# Designing a minibinder against a Sphingomonas UrcA family protein

The binder covers a largely helical surface of a UrcA family protein from Sphingomonas, where hydrophobic side chains lie among charged ones beside a short strand. The binder has 64 residues, arranged as two helices and two strands. All structures and binding effects here are computed, and none has been checked by experiment.

Target sequence: MILLALAIQAVTPAPAPESDIVVIGRKLDAWRSKLTSEKGRVTCVTKVSTGDAEIDAIGCTVMTECFPKSRSAFEATTAKGLSRGERKRLMTVAEQAMLACVMPRRDELVGDLVARRRAVEGRGA

Starting binder: SLEEELEEVKRQMDEIMRNNPRIEFLDYTASDDEIDFEIAIRESSEPYYELLERYFEIKEKIKQ

The two are predicted to dock like this:
């Protein structure tokens, strides 16, 4: 009897692409990346993958689109003569500015991905 | 109306966003020519994604 329960788990077929917004959103909550901006060049690399390349790409697309809009705010945190408190305040400002771009853009791309995947599911052979 | 429903869903989503931490900047370093960090985007609130799903459902109905 115990072996039959374990066999059920082993037989699960490869999953279809995710088309549930809640599942995709949860996966993005686990996503991590490394972002480097050097001499105006922005590089984004996924460090903790969601296991889904299209979802990972949403993460880096959003980062590379939104970071340049907030670059000057991040650069302000490096000014000489800032107190510890002022540097923290400027970092908070930069983070909030970036978040204001990131979240609505991420939501839009998630919605686009879900719509594309649902349309593919409806076009079965 | 569907437009009033959409506005209400969006208002609830905005409320959740205001109350939750969303971006962690890890190992942040910066110099004259380089900014480098790891990013974790966290939303610990499952109701947000349920609202997002409802938001897109309503938008689709309006489009029809």
């Amino acid at each position: 009897m115990i072996l039959l329960a374990l066999a059920i788990q082993a037989v699960t077929p490869a999953p279809a692409p995710e088309s549930d917004i809640v599942v995709i959103g949860r996966k993005l909550d686990a996503w991590r990346s490394k972002l480097t901006s050097e001499k105006g060049r922005v590089t984004c690399v996924t460090k903790v993958s969601t296991g889904d390349a299209e979802i990972d790409a949403i993460g880096c697309t959003v980062m590379t689109e939104c970071f340049p809009k907030s670059r000057s705010a991040f650069e302000a945190t490096t000014a000489k003569g800032l107190s510890r408190g002022e540097r923290k305040r400027l970092m908070t400002v930069a983070e909030q500015a970036m978040l204001a771009c990131v979240m609505p853009r991420r939501d839009e791309l998630v919605g686009d991905l879900v719509a594309r995947r649902r349309a593919v599911e409806g076009r079965g052979a | 109306s569907l437009e009033e429903e959409l506005e209400e869903v969006k208002r609830q989503m905005d409320e959740i966003m205001r109350n939750n931490p969303r971006i962690e900047f890890l190992d942040y370093t910066a110099s004259d020519d380089e900014i480098d960090f790891e990013i974790a985007i966290r939303e610990s609130s499952e109701p947000y994604y349920e609202l997002l799903e409802r938001y897109f459902e309503i938008k689709e109905k309006i489009k029809q």

Each variant is compared with the parent sequence, the best design up to that point. Mutated positions always belong to the binder, and their contact partners to the target.

## 1. Positions 21 and 46

This variant changes P to Y at position 21, in the first strand, and E to K at position 46, in the second helix. P21 has no stable contact, while E46 forms a salt bridge with target R26. The pair is predicted to improve binding and becomes the parent sequence.

Y21 lies against target D29, L99 and M103 and hydrogen bonds to D29, while K46 pairs with target E18. Tyrosine plausibly suits this mixed patch by offering both a nonpolar ring and a hydroxyl, although either mutation could contribute.

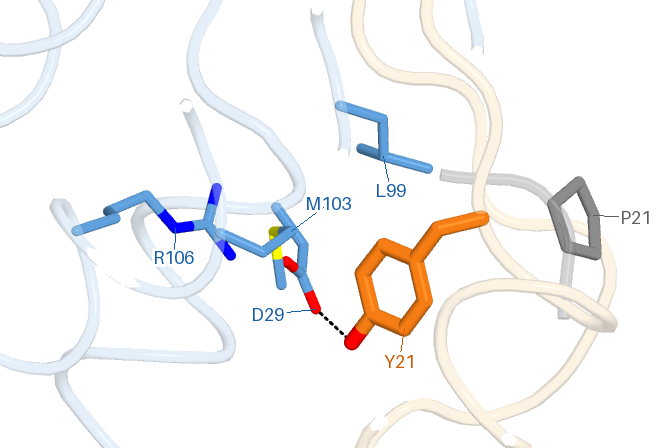
P to Y at position 21 near target D29, L99, M103 and R106, with the old side chain gray, the new one orange and target residues blue. Only one of the repeated predictions is pictured each time, with dashes for its possible hydrogen bonds; the text counts only contacts that most of the models share.

## 2. Positions 26 and 56

The mutations are L to I at position 26, a first-strand site without a lasting contact, and F to H at position 56, where the second helix meets target I21 and G111. Predicted affinity is essentially unchanged, so the parent stays. I26 remains unengaged. H56 keeps both contacts and hydrogen bonds to the target D107 backbone, suggesting that a more polar ring also fits.

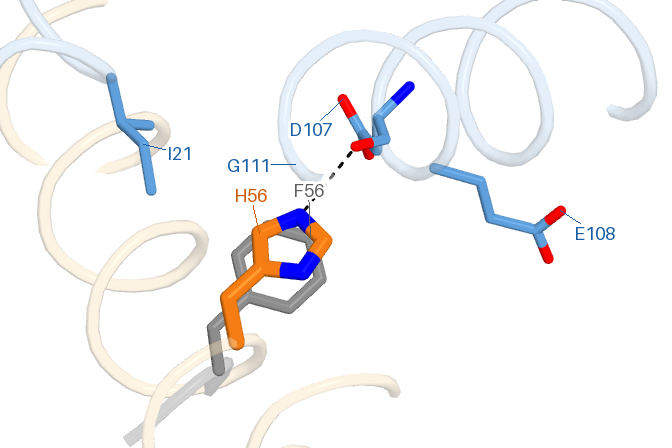
F to H at position 56, beside target I21, D107, E108 and G111.

## 3. Positions 23, 25 and 36

Three strand residues change: I to M at position 23, F to I at position 25 and D to R at position 36. I23 contacts target M98, L99 and V102; F25 contacts F74, M91 and E95; and D36 rests against K34. The predicted effect is neutral, and the parent is kept.

M23 preserves its hydrophobic contacts, while I25 loses M91 but gains a backbone hydrogen bond to E95. R36 puts a positive charge near target K34, with no evident net cost.

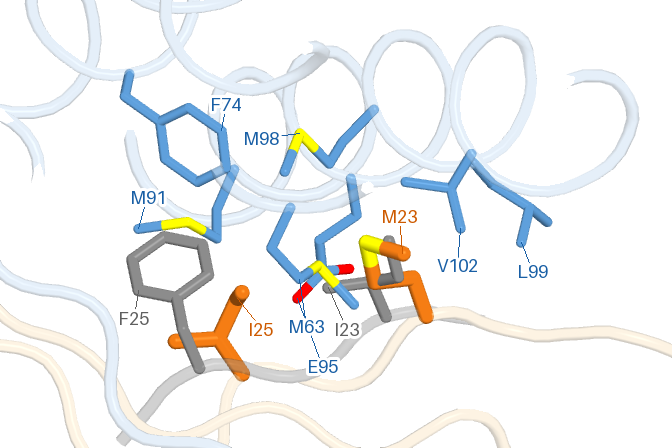
I to M at position 23 and F to I at position 25, with target F74, M91, E95, M98, L99 and V102.

## 4. Positions 37 and 46

Here F to D at position 37 accompanies K to R at position 46. F37, in the second strand, sits against target L35 and F67, and K46 pairs with E18. Predicted binding holds steady, leaving the parent in place. D37 only grazes the target strand, while R46 keeps the salt bridge. Binder F25 picks up target M98, which may offset the lost ring.

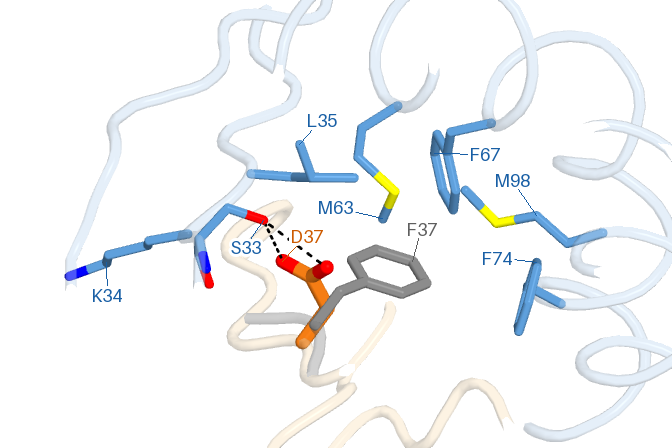
F to D at position 37, near target S33, K34, L35 and F67.

## 5. Positions 22 and 34

The variant carries R to E at position 22 and E to T at position 34. Both old strand residues are peripheral, with R22 brushing target E95 and L99, and E34 brushing T36. The pair is predicted to impair binding and is discarded.

E22 makes no stable contact, and T34 only skims target S37 and E38. A new negative charge near target E95 might be unfavorable, but the contacts offer no clear explanation.

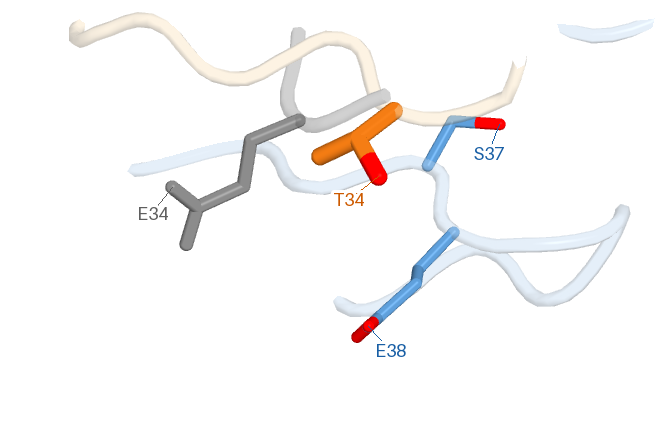
E to T at position 34 near target S37 and E38, with the old binder overlaid on the new pose.

## 6. Positions 23 and 49

I to S at position 23 is combined with Y to T at position 49. I23 occupies the target's M98, L99 and V102 patch. Y49, in the second helix, contacts target V22, G25, R26 and D29 and hydrogen bonds to D29, R106 and the G25 backbone. Predicted affinity decreases sharply, and the parent is retained.

S23 hardly reaches the target, and T49 keeps only V22. Both side chains are probably too small to cover their sites, though their separate costs are unknown.

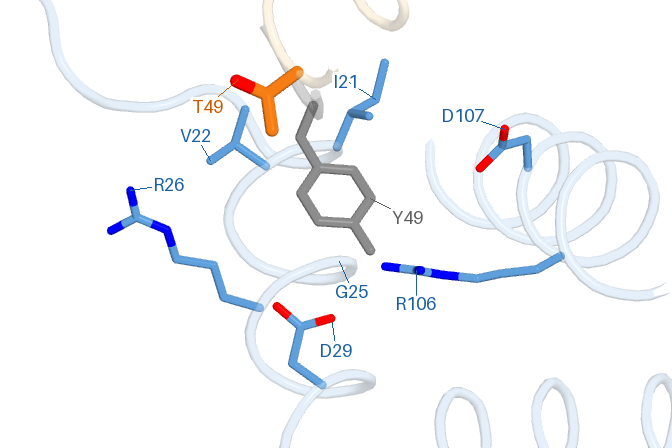
Y to T at position 49, with target V22, G25, R26, D29 and R106.

## 7. Positions 26 and 39

The mutations are L to Y at position 26, which has no regular partner, and I to L at position 39, a second-strand site lightly touching target R32. Predicted binding is about the same, and neither is adopted. Y26 reaches target R32, while L39 contacts S33 and M63 and forms a backbone hydrogen bond with S33. These added contacts bring no clear advantage.

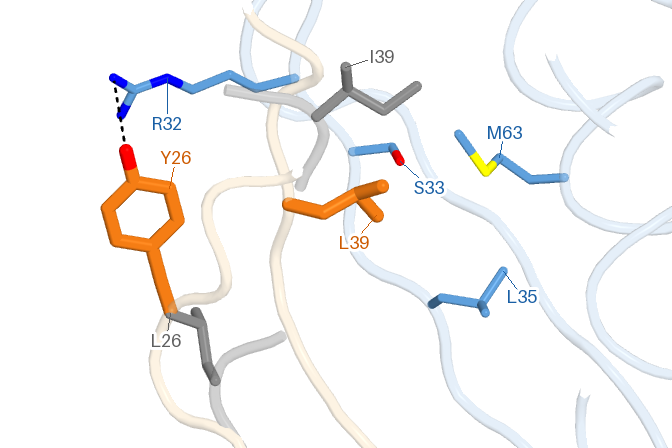
I to L at position 39 and L to Y at position 26 near target R32, S33, L35 and M63, with the old binder overlaid on the new pose.

## 8. Positions 33 and 49

This variant changes D to Q at position 33, a loop site grazing target S37, and Y to E at position 49, where the ring spans target V22 to D29. The predicted effect is negative, so the parent stands.

Q33 stays peripheral. E49 contacts target I21, V22 and G25 and forms a salt bridge with R106, but loses the hydrogen bonds to G25 and D29. A carboxylate is probably a poor substitute for a ring so near the acidic D29.

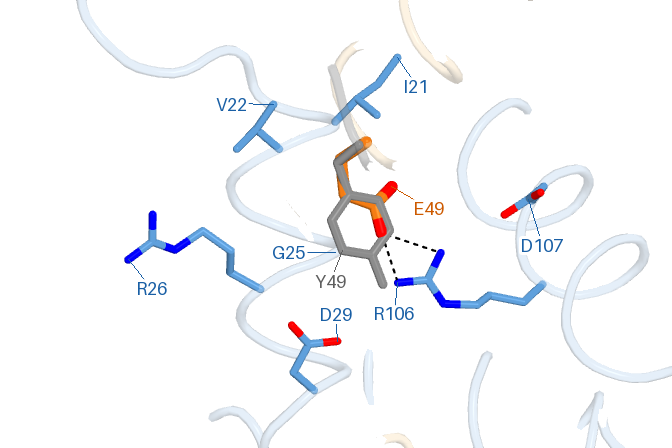
Y to E at position 49, among target I21, V22, G25, D29 and R106.

## 9. Positions 39 and 53

I to D at position 39 comes with E to M at position 53. I39 makes marginal contact with target R32, and E53, in the second helix, hydrogen bonds to S19. The pair is predicted to diminish binding greatly and is dropped.

The binder has no reliable modeled placement, so new contacts cannot be assigned. A charge near the hydrophobic target M63 is one possible cause, and loss of the S19 bond is another.

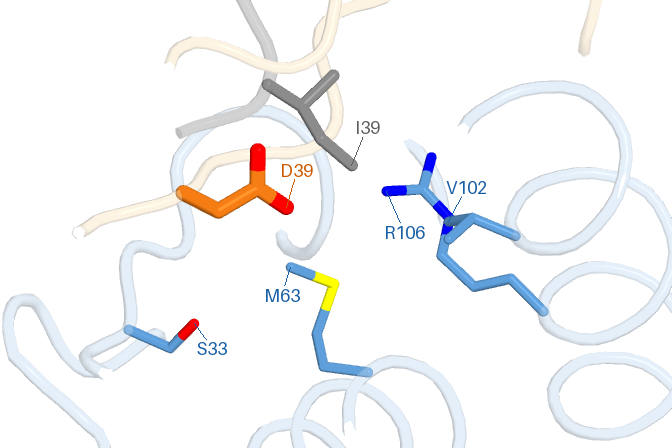
I to D at position 39, overlaid on the earlier design's pose near target S33, M63, V102 and R106.

## 10. Positions 25 and 32

The changes are F to W at position 25, which contacts target F74, M91 and E95, and D to S at position 32, an unengaged loop site. Predicted affinity barely moves, and the parent remains. W25 retains F74 and M91, while S32 brushes target S37. The patch seems to accept a larger ring without rewarding it.

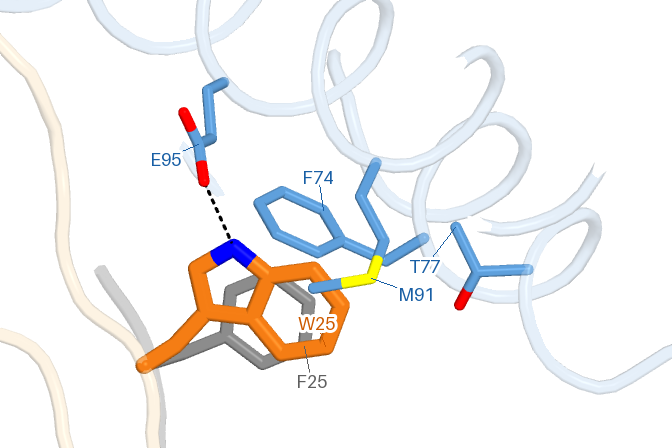
F to W at position 25, with target F74, T77, M91 and E95.

## 11. Positions 37 and 53

F to A at position 37 replaces the ring against target L35 and F67, and E to D at position 53 shortens the partner of target S19. The predicted effect is negligible, so the parent is kept.

A37 forms a backbone hydrogen bond with L35, and D53 keeps the S19 bond while touching target I21. Binder F25 now reaches target F67 and M98, again suggesting that a neighbor can compensate for F37.

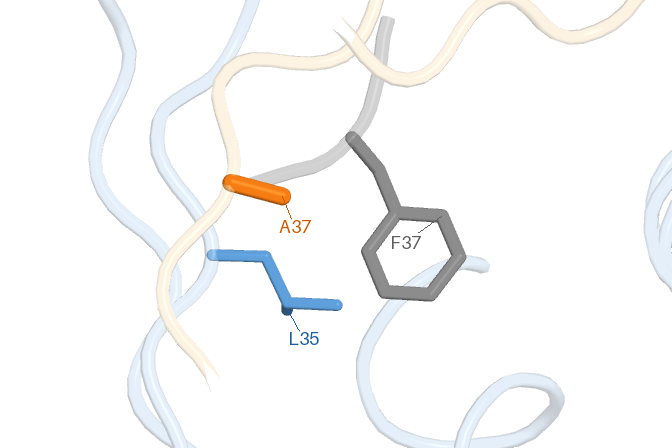
F to A at position 37 beside target L35, with the old binder overlaid on the new pose.

## 12. Positions 24 and 25

Adjacent residues change: E to H at position 24, which skims target E95, and F to I at position 25, which meets F74, M91 and E95. Predicted binding stays level, and the parent carries on. H24 has no lasting partner, and I25 retains only F74. That hydrophobic contact, shared by every residue tried at 25, may be sufficient.

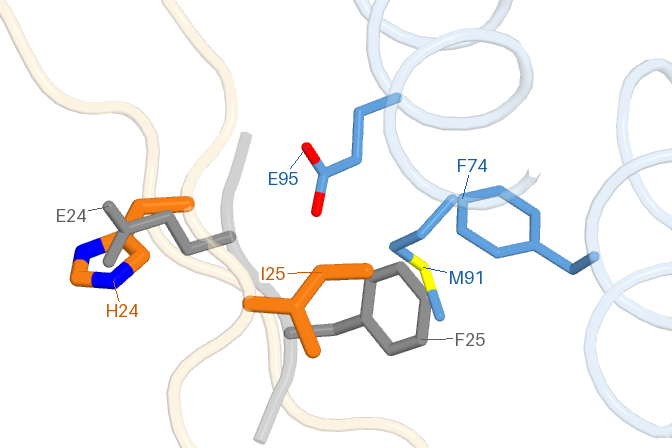
F to I at position 25 and E to H at position 24, near target F74, M91 and E95.

## 13. Positions 10 and 33

The variant combines K to R at position 10, an unengaged site in the first helix, with D to E at position 33, just touching target S37. Predicted affinity is much the same, and both are set aside. R10 forms a salt bridge with target D107 and E33 stays marginal, so an extra ion pair need not help.

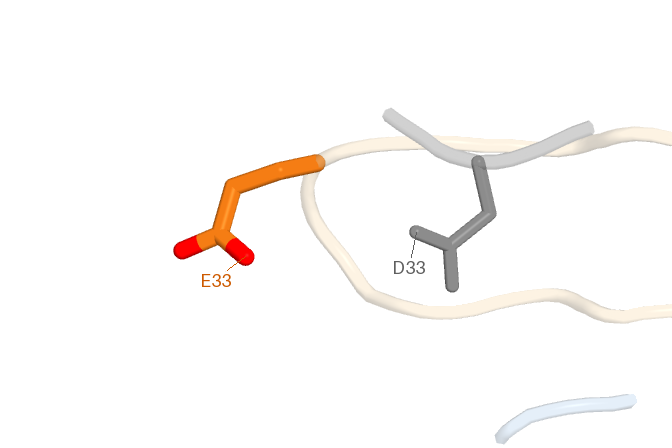
D to E at position 33, with the old binder overlaid on the new pose and no target residue near enough to draw.

## 14. Positions 18 and 39

R to M at position 18, in the first helix, joins I to V at position 39. R18 has no stable contact, and I39 grazes target R32. No appreciable change in binding is predicted, and the parent stays. Neither new residue engages the target consistently, which fits the neutral result.

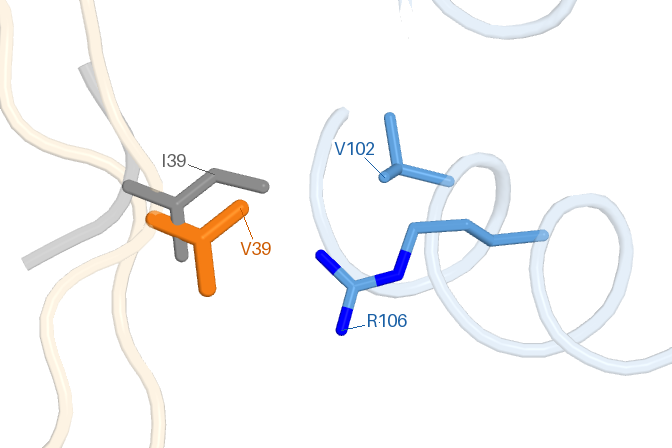
I to V at position 39, with target V102 and R106.

## 15. Positions 30, 38 and 49

The mutations are A to K at position 30, E to D at position 38 and Y to H at position 49. In the strands, A30 touches target T78 and E38 pairs with target R32; Y49 holds its network around G25, D29 and R106. The combination is predicted to boost binding and becomes the parent sequence.

K30 has no stable contact, and D38 shifts its salt bridge to target K47. H49 keeps V22, G25 and R26 and the hydrogen bonds to G25 and D29. Unlike threonine or glutamate, histidine preserves a hydrogen-bonding ring, which may explain its fit, but no mutation can be credited alone.

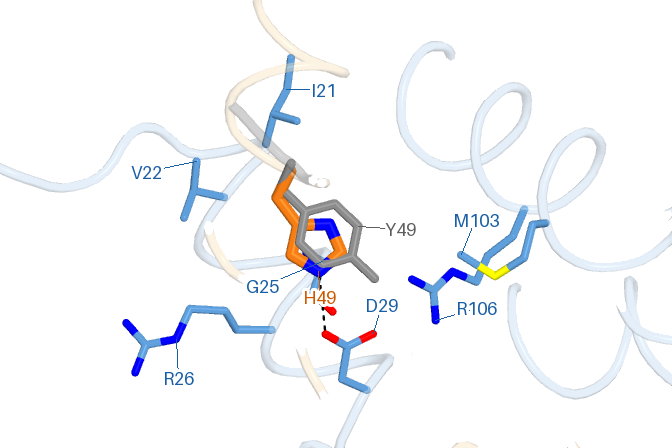
Y to H at position 49, with target V22, G25, R26, D29 and R106.

## 16. Positions 39 and 43

Two second-strand residues change: I to V at position 39 and E to G at position 43. In this parent, I39 contacts target L35 and M63 and forms a backbone hydrogen bond with S33, while E43 is unengaged. Predicted affinity increases, and the variant becomes the parent sequence.

V39 keeps L35 and M63, G43 has no partner, and binder I23 gains target E95. The contacts leave the gain unexplained. Valine was part of a neutral pair in variant 14, so G43 or the changed background may matter.

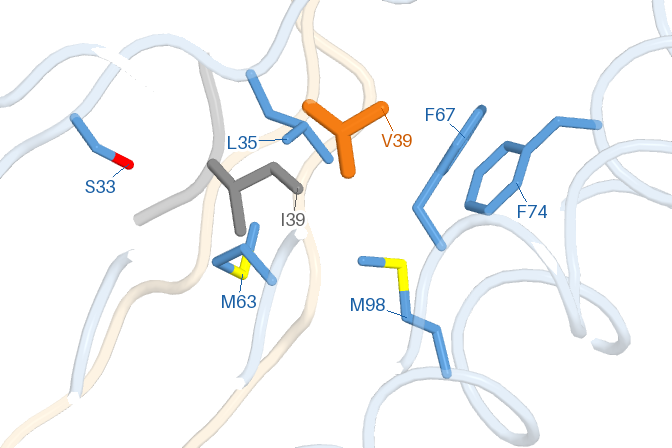
I to V at position 39, near target S33, L35, M63 and F67.

## 17. Positions 21 and 49

Y to P at position 21 and H to Y at position 49 restore two starting residues. Y21 contacts target D29, L99 and M103, and H49 here rests on V22 and G25. The predicted effect is strongly negative, and the parent is retained.

P21 makes no stable contact, whereas Y49 recovers its hydrogen bonds to G25, D29 and R106. Losing Y21 is therefore the likelier cause, though neither mutation is tested alone.

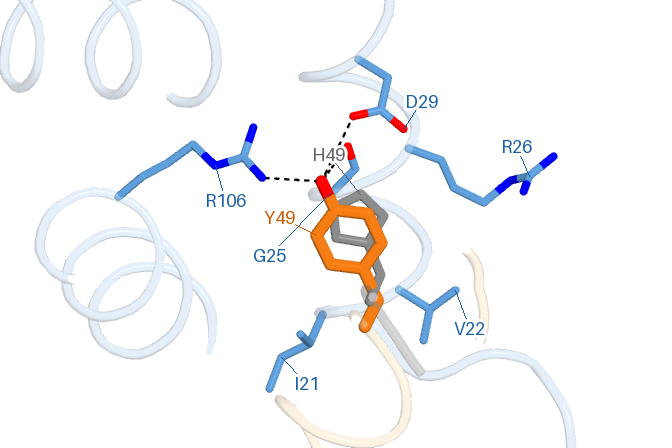
H to Y at position 49, with target V22, G25, R26, D29 and R106.

## What the target wants from a binder

Variant 16 is the best design, with a confidently modeled interface and far better predicted binding than the start. It carries Y21, K30, D38, V39, G43, K46 and H49.

Final binder: SLEEELEEVKRQMDEIMRNNYRIEFLDYTKSDDEIDFDVAIRGSSKPYHELLERYFEIKEKIKQ

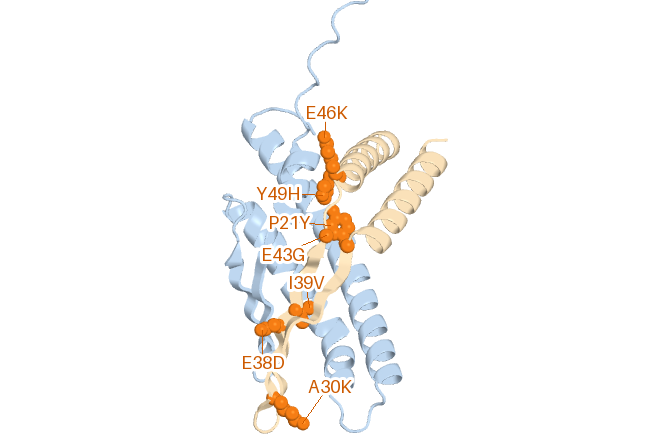
The final complex, with the target pale blue, the binder pale orange and side chains that differ from the start as orange spheres.

The predictions favor tyrosine at binder position 21, spanning target D29, L99 and M103, and a hydrogen-bonding ring at 49, against V22 and G25. They also favor hydrophobic side chains at 23, near M98 and L99; at 25, on F74; and at 39, by L35 and M63. Position 37 tolerates losing its ring. Binder Y48, L52 and F56 cover the region around target I21, M103, D107 and G111, although 48 and 52 were never varied. An acidic residue at 53 keeps the hydrogen bond to target S19.

The predictions argue against proline at 21, serine at 23, threonine or glutamate at 49, aspartate at 39 with methionine at 53, and glutamate at 22 with threonine at 34. Each comes from a combined mutation, so individual penalties remain uncertain.